# Mutating a nanobody against a bacterial Trm112 family protein

The target is a bacterial protein of the Trm112 family, and the binder is a 117-residue nanobody.

Target sequence: MISKDFLEILACPLCKSDLRIDGEVLVCTHAPCGCRYAVQDDIPNMLVEDAARPCPKCGENRKWEPDADSLTCPKCGEKFVWQRAGTRAR

Starting nanobody: EVQLVESGGGLVQPGGSLRLSCVGSGRIESYVYMGWYRQAPGQEPEFLARIYYNGKIVYADSVKGRFTISRDLAKSTVYLQMDYLKPEDTAVYYCNALEARAPEEAWGQGTQVTVSS

Modelled complex:
Amino acid sequence: MISKDFLEILACPLCKSDLRIDGEVLVCTHAPCGCRYAVQDDIPNMLVEDAARPCPKCGENRKWEPDADSLTCPKCGEKFVWQRAGTRAR
Amino acid sequence: EVQLVESGGGLVQPGGSLRLSCVGSGRIESYVYMGWYRQAPGQEPEFLARIYYNGKIVYADSVKGRFTISRDLAKSTVYLQMDYLKPEDTAVYYCNALEARAPEEAWGQGTQVTVSS
Repeated sequence: MISKDFLEILACPLCKSDLRIDGEVLVCTHAPCGCRYAVQDDIPNMLVEDAARPCPKCGENRKWEPDADSLTCPKCGEKFVWQRAGTRAR
Repeated sequence: EVQLVESGGGLVQPGGSLRLSCVGSGRIESYVYMGWYRQAPGQEPEFLARIYYNGKIVYADSVKGRFTISRDLAKSTVYLQMDYLKPEDTAVYYCNALEARAPEEAWGQGTQVTVSS
């Protein structure tokens, strides 16, 4: 089980919102983001490319590309836009 | 911003040993993992070893039994102890890491290891 101390320092790699544990998954608590990150042997996989990215409206997994500024649901068109950490104060 | 600085490279004779160091910025307790890769001229980068935040360690088969990864949390440093070095171990050695809040892996600038007589 991931320690509570380590969980407190983790953040969603997309939107930097807090994460919660749901079984073997870390879930972004920001509902429009909603990405889910697998945990295996207490090791979180924090790569967005490997994450589940369910659309908040319809549940369809959203596409991800490294330079993207948004997630768009391929089924219903719902769009989530975030501020990339790498573009702040640079 | 995660910054990683490797040191400890150099020239060593075949059969010798060398210990590489990688100092990470901030507290490395907040890193999901730290690890080592190497790249020889004209070759693809090769994974060598990784240590995770919970102490789990993974080695590439090619170096298992000869290389040992370890860390010192108080010094914010990860080490690669390399024993029984061979000329084919000659490469630039890179430290990498994933910090808990970073969107991408960070890489050091590399340290040269040369194994020759």

The modeled site on the target includes helical residues Phe6, Glu8, Ile9 and Val48, with loop residues such as Leu10 to Leu14, Lys16, Asp41 to Pro44, Met46, Leu47, Trp64 and Arg84. Numbering is sequential along each chain and follows no antibody scheme.

Nothing here is measured: every structure and outcome is a prediction. Each candidate mutates the nanobody's binding loops (CDRs) and is compared with the parent, the best design so far.

## 1. Ala100→Leu and Arg101→Lys

Modeling suggests that Ala100→Leu with Arg101→Lys loosens binding. These CDR3 mutations add bulk and exchange one positive group for another. Neither parent nor candidate has a reliable placement on the target, so contacts cannot explain the decline.

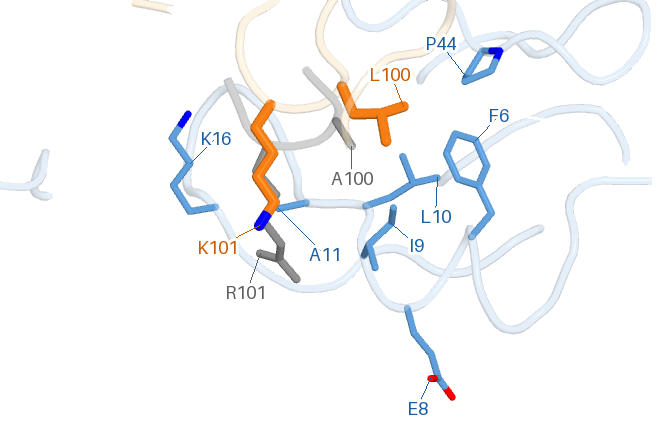
Arg101→Lys and Ala100→Leu, with old side chains gray, new ones orange, and target residues, including Ile9, Leu10 and Lys16, blue. Dashes in these pictures mark polar contacts in a single prediction; the text follows the consensus of the predictions, so the two can differ.

## 2. Ser30→Leu, Val32→Ile and Pro103→Asn

The Ser30→Leu, Val32→Ile and Pro103→Asn candidate is predicted to bind about as well as the parent. CDR1 becomes more hydrophobic and CDR3 loses a rigid proline, but the binding geometry stays uncertain. The parent is kept.

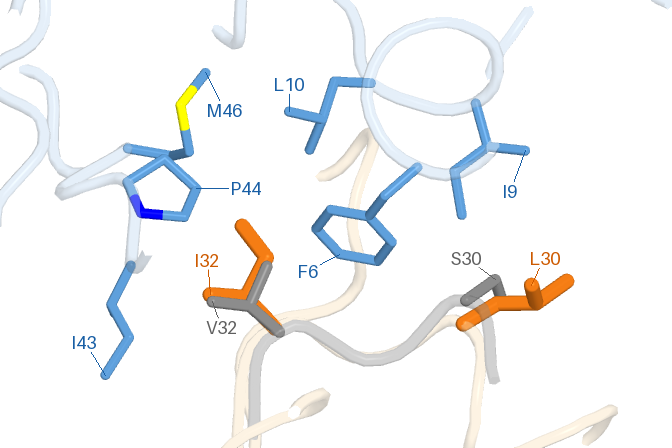
Val32→Ile and Ser30→Leu, with target Phe6, Ile9 and Pro44.

## 3. Tyr31→Arg, Val32→Tyr and Tyr53→Trp

Predicted binding after Tyr31→Arg, Val32→Tyr and Tyr53→Trp is reduced. CDR1 gains a charge and has its aromatic ring shifted by one position, while CDR2 gains a larger ring. Without a dependable complex the cause is unknown, and the mutations are dropped.

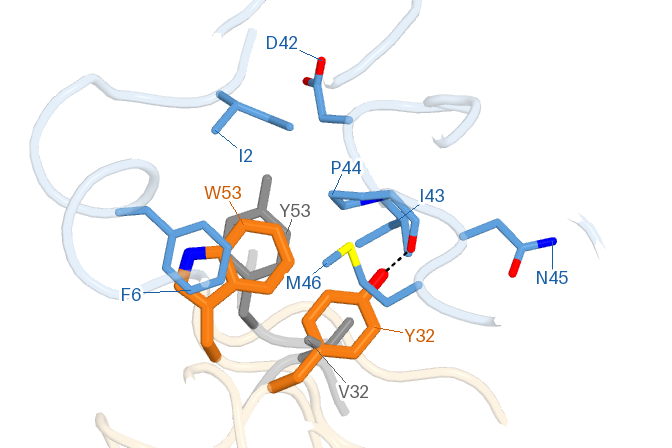
Tyr53→Trp and Val32→Tyr, with target Phe6, Asp42 and Ile43.

## 4. Tyr52→Glu, Asn54→Arg and Ala100→Ser

All told, the Tyr52→Glu, Asn54→Arg and Ala100→Ser candidate is expected to bind more weakly. It puts opposite charges into CDR2 and a hydroxyl into CDR3. Again there are no trustworthy contacts to interpret, and the starting design remains the parent.

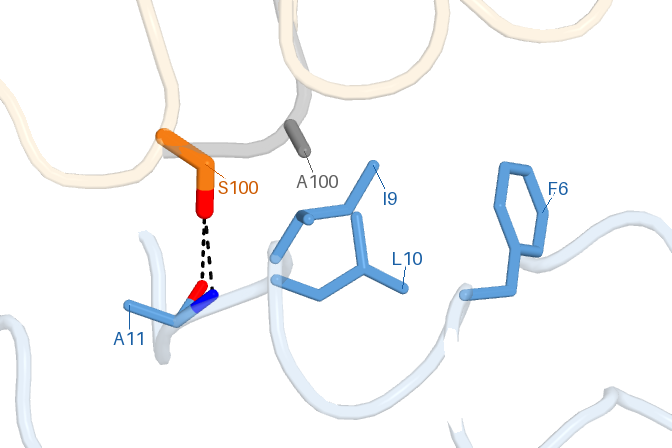
Ala100→Ser, with target Phe6, Ile9, Leu10 and Ala11.

## 5. Glu29→Tyr and Leu98→Lys

When Glu29→Tyr and Leu98→Lys are introduced, the predicted complex is far tighter. The nanobody now takes up a well-defined position. Lys98 in CDR3 lies against target Met46 and Leu47 and hydrogen-bonds to the backbone of that methionine. Tyr29 in CDR1 only grazes target Phe6 and Ile9.

Lysine plausibly suits this spot because its hydrocarbon stem can cover hydrophobic side chains while its amine reaches a backbone carbonyl. Removing a charge near the target's hydrophobic helix face may also help, so neither mutation gets sole credit. This candidate becomes the parent.

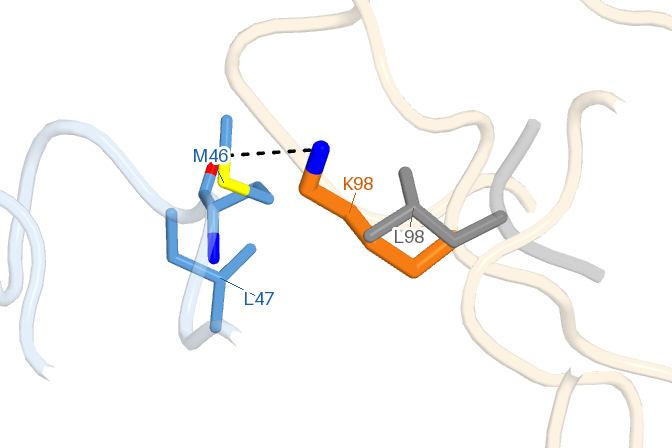
Leu98→Lys, with target Met46 and Leu47.

## 6. Tyr52→Ile and Tyr53→Lys

Modeling suggests that Tyr52→Ile with Tyr53→Lys greatly loosens binding. In the parent's CDR2, Tyr52 rests on target Ile43, while Tyr53 fits against target Phe6, Asp42 and Ile43 and hydrogen-bonds to the Asp42 backbone. The candidate cannot be placed reliably and is dropped. Broad rings probably cover this patch better than branched or flexible chains.

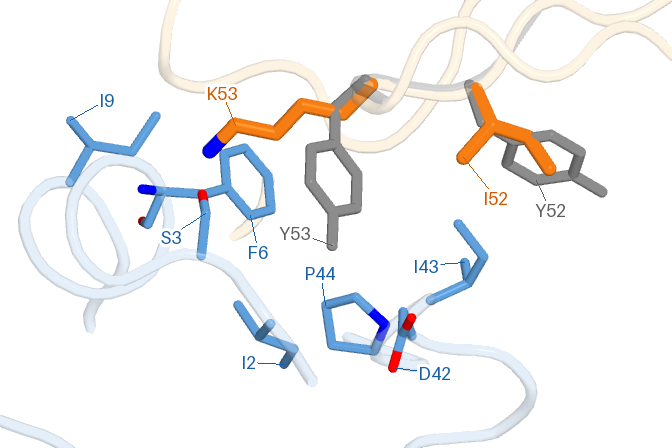
Tyr53→Lys and Tyr52→Ile laid onto the parent's pose, with target Phe6, Asp42 and Ile43.

## 7. Tyr31→Trp, Tyr53→Trp and Pro103→Leu

Versus the parent, the Tyr31→Trp, Tyr53→Trp and Pro103→Leu candidate is predicted to be the stronger binder. Trp31, like the tyrosine before it, only brushes target Phe6. Trp53 keeps the contacts with target Phe6 and Asp42 but trades target Ile43 for Ile2. Leu103 keeps target Trp64 and gains Leu14, giving up proline's packing and backbone hydrogen bond with target Val48.

Elsewhere, binder Ser30 and Ala100 gain packing against target Ile9 and Leu10, respectively. Binder Lys98 loses its hydrogen bond, and binder Glu104 leaves target Trp64 and Pro66. Better hydrophobic coverage may outweigh these losses, though this comparison cannot single out a mutation. All three pass into the new parent.

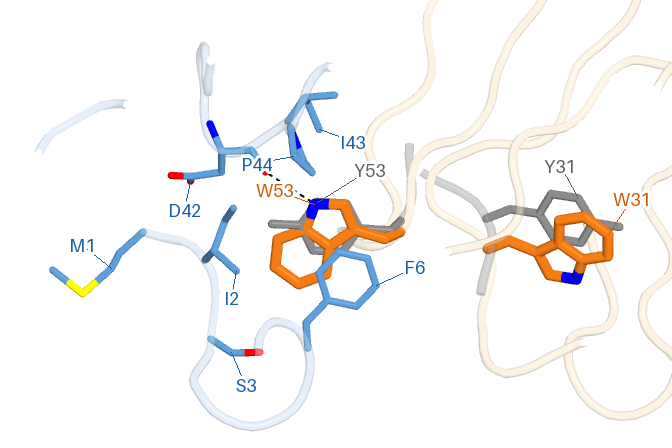
Tyr53→Trp and Tyr31→Trp, with target Ile2, Phe6, Asp42 and Ile43.

## 8. Trp53→Tyr and Leu103→Pro

Predicted binding after Trp53→Tyr and Leu103→Pro is essentially unchanged. Tyr53 returns to target Ile43 and Pro103 to target Val48. Binder Lys98 and Glu104 recover their earlier contacts, while binder Ala100 loses target Leu10.

The parent stays. Notice that this candidate differs from candidate 5 only by Trp31, which points to that residue as useful, although its faint contact does not explain why.

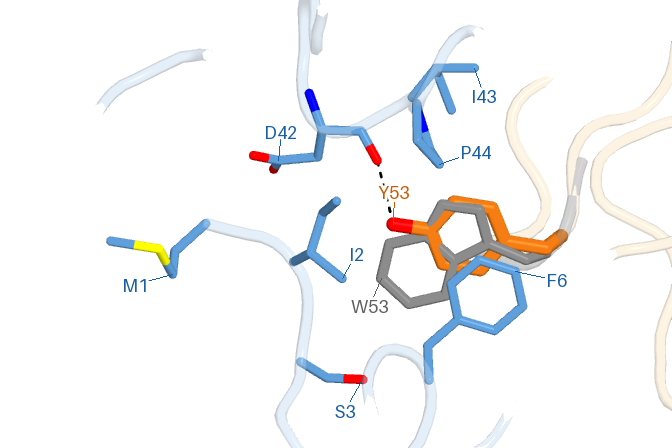
Trp53→Tyr, with target Ile2, Phe6, Asp42 and Ile43.

## 9. Arg101→Ser, Ala102→Gly and Leu103→Val

Overall, the Arg101→Ser, Ala102→Gly and Leu103→Val candidate is expected to bind far more weakly. The parent's Arg101 hydrogen-bonds to the backbone of target Ile9, lies against target Ala11, and bonds through its own backbone to target Lys16. Ala102 skims target Pro13 and Lys16, and Leu103 covers target Leu14 and Trp64.

Shortening all three likely costs reach and makes CDR3 more flexible. No clear binding mode survives, and the parent is kept.

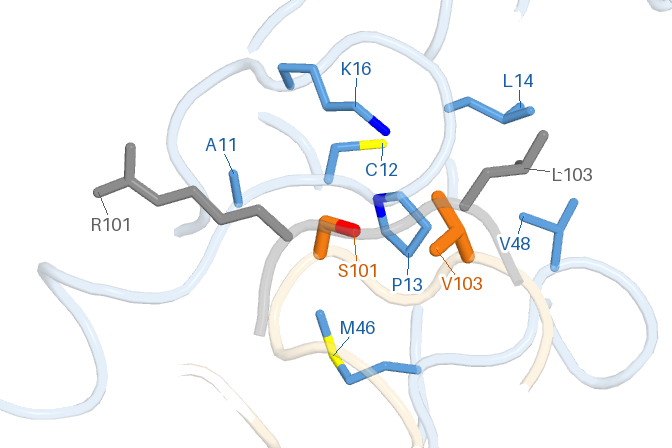
Arg101→Ser and Leu103→Val laid onto the parent's pose, with target Ala11, Leu14 and Lys16.

## 10. Trp31→Tyr and Leu103→Pro

When Trp31→Tyr and Leu103→Pro are introduced, the predicted complex is much weaker. Position 31 still just brushes target Phe6. The CDR3 contacts shift as in candidate 8, and binder Ser30 also loses its packing against target Ile9.

Since candidate 8 tolerates Pro103, proline alone is an unlikely cause. The two candidates differ at positions 31 and 53, suggesting that Trp31 with Tyr53 serves better than the reverse arrangement. The parent stays.

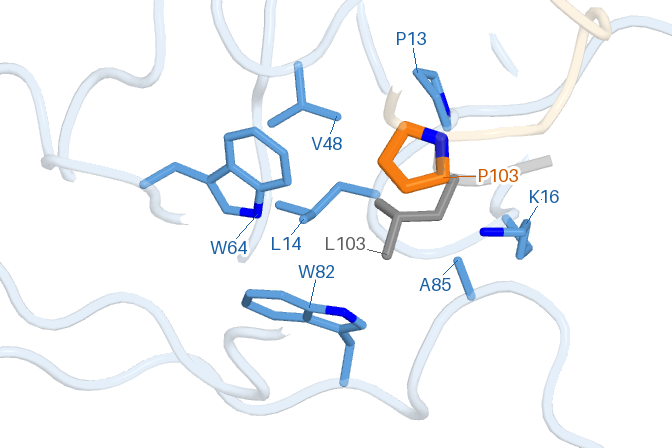
Leu103→Pro, with target Leu14, Val48 and Trp64.

## 11. Ser30→Gly and Trp53→Tyr

The modeled complex suggests that Ser30→Gly with Trp53→Tyr tightens binding. Tyr53 exchanges target Ile2 for Ile43 and keeps the contacts with target Phe6 and Asp42. Gly30 makes only glancing contact with target Ile9, which binder Ala100 now packs against, and binder Val32 loses target Pro44.

Glycine may let the loops settle differently around the target helix, and tyrosine may fit its patch better, but the effects are not separated. This candidate becomes the parent.

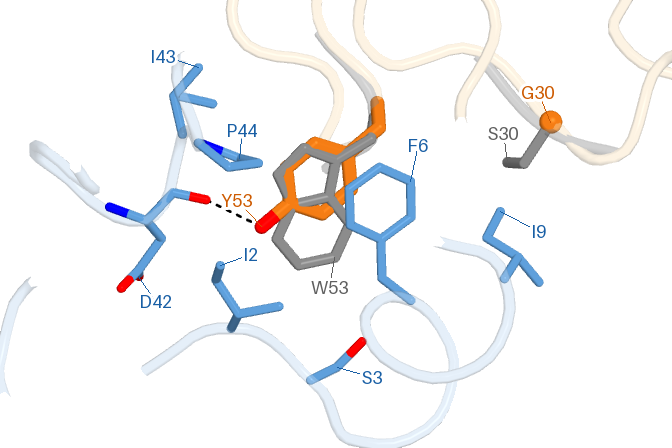
Trp53→Tyr and Ser30→Gly, with target Phe6, Ile9, Asp42 and Ile43.

## 12. Ala100→Met and Glu104→Leu

Versus the parent, the Ala100→Met and Glu104→Leu candidate is predicted to be much the weaker binder. The parent's Ala100 sits against target Ile9 and Leu10, and its Glu104 forms a salt bridge with target Arg84. Methionine may crowd a snug spot, and leucine cannot pair with a charge. The placement becomes uncertain, and both mutations are dropped.

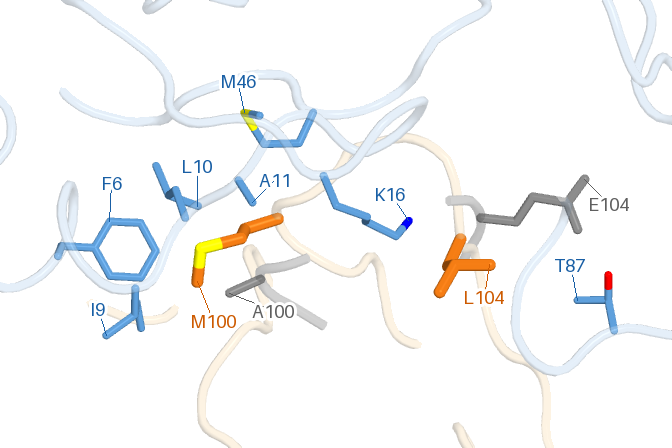
Ala100→Met and Glu104→Leu laid onto the parent's pose, with target Ile9, Leu10 and Met46.

## 13. Tyr53→His and Asn54→Arg

Predicted binding after Tyr53→His and Asn54→Arg is sharply reduced, leaving no dependable complex. Histidine is smaller and more polar than tyrosine and may cover target Phe6 and Ile43 poorly. Asn54 lightly touches target Asp41, Asp42 and Ile43, so arginine might seem a good charge match, yet any such attraction fails to rescue the pair. The parent stays.

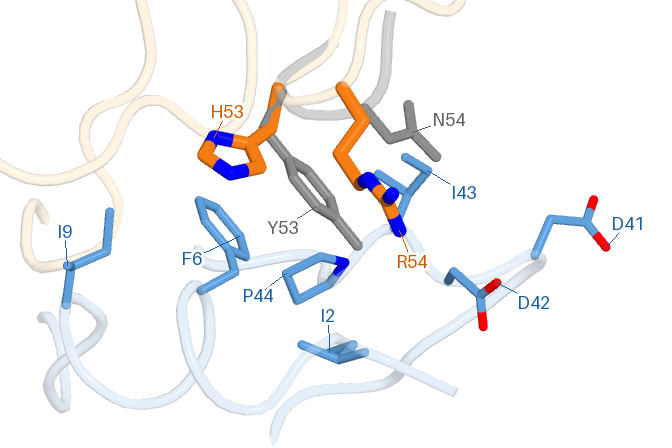
Tyr53→His and Asn54→Arg laid onto the parent's pose, with target Phe6, Asp41, Asp42 and Ile43.

## 14. Tyr53→Arg and Asn54→Tyr

All told, the Tyr53→Arg and Asn54→Tyr candidate is expected to bind far more weakly. It has no settled position and is dropped. Arginine apparently cannot replace the ring against target Phe6 and Ile43, even with target Asp42 nearby, and a tyrosine at the more peripheral position 54 does not compensate.

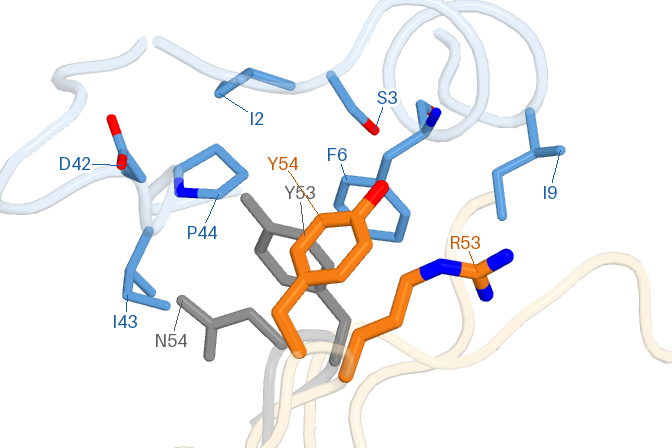
Tyr53→Arg and Asn54→Tyr laid onto the parent's pose, with target Phe6, Asp42 and Ile43.

## 15. Ile57→Thr and Ala102→Gly

When Ile57→Thr and Ala102→Gly are introduced, the predicted complex is much weaker and loses its defined geometry. Contacts explain little: Ile57 in CDR2 has no consistent target partner, and Ala102 only skims target Pro13 and Lys16. Glycine, also present in candidate 9, may slacken CDR3, or Ile57 may support CDR2. The parent is kept.

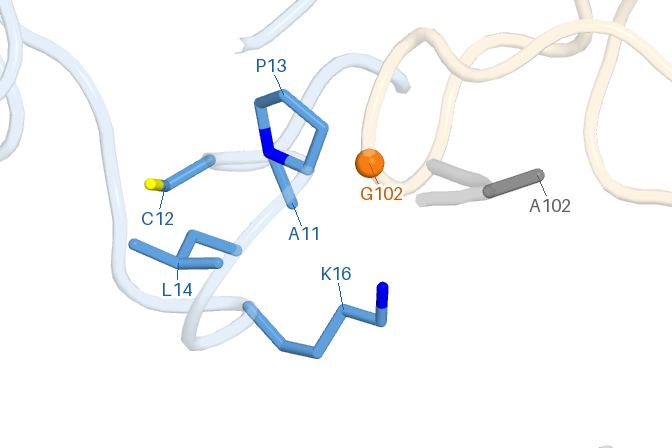
Ala102→Gly laid onto the parent's pose, with target Pro13 and Lys16.

## 16. Tyr52→Asp and Leu103→Val

Modeling suggests that Tyr52→Asp with Leu103→Val greatly loosens binding. Aspartate replaces the ring on target Ile43 with a negative charge near an acidic loop. Valine may be too short to reach target Leu14, Trp64 and Arg84, which Leu103 contacts in this parent. Either could explain why no reliable placement emerges, and neither is kept.

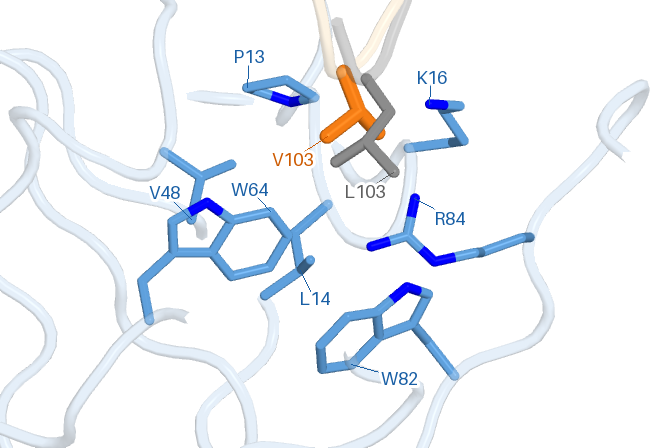
Leu103→Val laid onto the parent's pose, with target Leu14, Trp64 and Arg84.

## 17. Tyr29→Lys and Ala102→Pro

The Tyr29→Lys and Ala102→Pro candidate is predicted to be a far weaker binder than the parent. The original contacts are light, Tyr29 with target Ile9 and Ala102 with target Pro13 and Lys16, and hardly explain the loss of a clear binding mode. A charge may be unwelcome beside that isoleucine, or proline may distort CDR3. The parent stays.

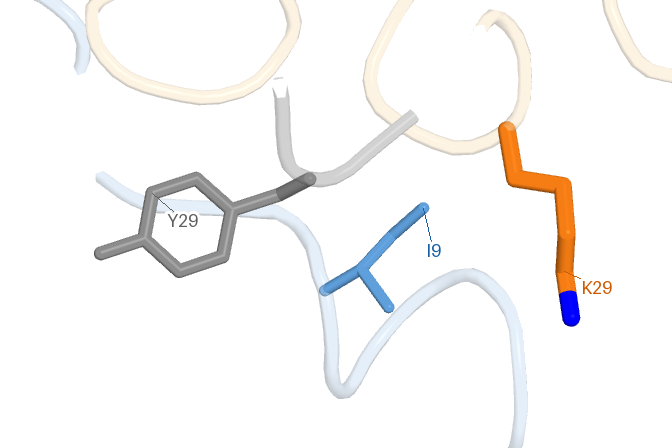
Tyr29→Lys laid onto the parent's pose, with target Ile9.

## What this target wants from a binder

Candidate 11 is the best design overall, with a confidently modeled interface and far better predicted binding than the start. It carries Glu29→Tyr, Ser30→Gly, Tyr31→Trp, Leu98→Lys and Pro103→Leu.

Final nanobody: EVQLVESGGGLVQPGGSLRLSCVGSGRIYGWVYMGWYRQAPGQEPEFLARIYYNGKIVYADSVKGRFTISRDLAKSTVYLQMDYLKPEDTAVYYCNAKEARALEEAWGQGTQVTVSS

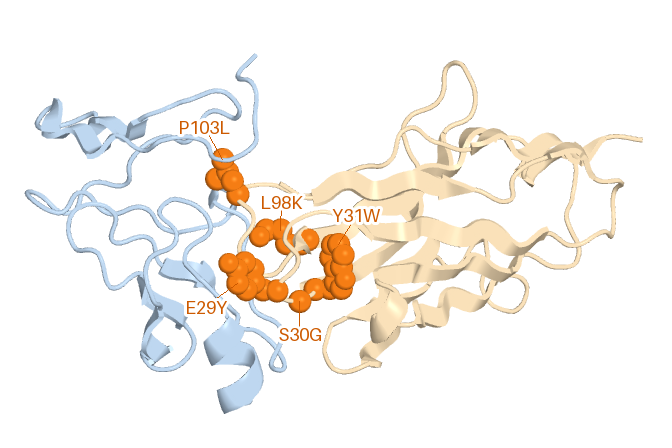
The whole final complex, with the target pale blue, the binder pale orange, and side chains that differ from the start as orange spheres.

In CDR2, the predictions favor aromatic rings: Tyr52 on target Ile43, and Tyr53 against target Phe6, Asp42 and Ile43, where tryptophan can also fit. In CDR3, they favor long, amine-tipped Lys98 over target Met46 and Leu47, small Ala100 against target Ile9 and Leu10, and Arg101 hydrogen-bonding to the backbone of target Glu8 and Ile9. Hydrophobic Leu103 covers target Leu14 and Trp64, with proline tolerated in one background, and acidic Glu104 pairs with target Arg84. In CDR1, Tyr29, Gly30 and Trp31 are favored despite their light contacts.

The predictions disfavor candidates that replace the CDR2 tyrosines with charged or smaller residues, shorten the side chains at 101 to 103, put glycine or proline at 102, or enlarge 100 while removing the charge at 104. Because these mutations come in groups, the warnings apply most securely to the combinations tried.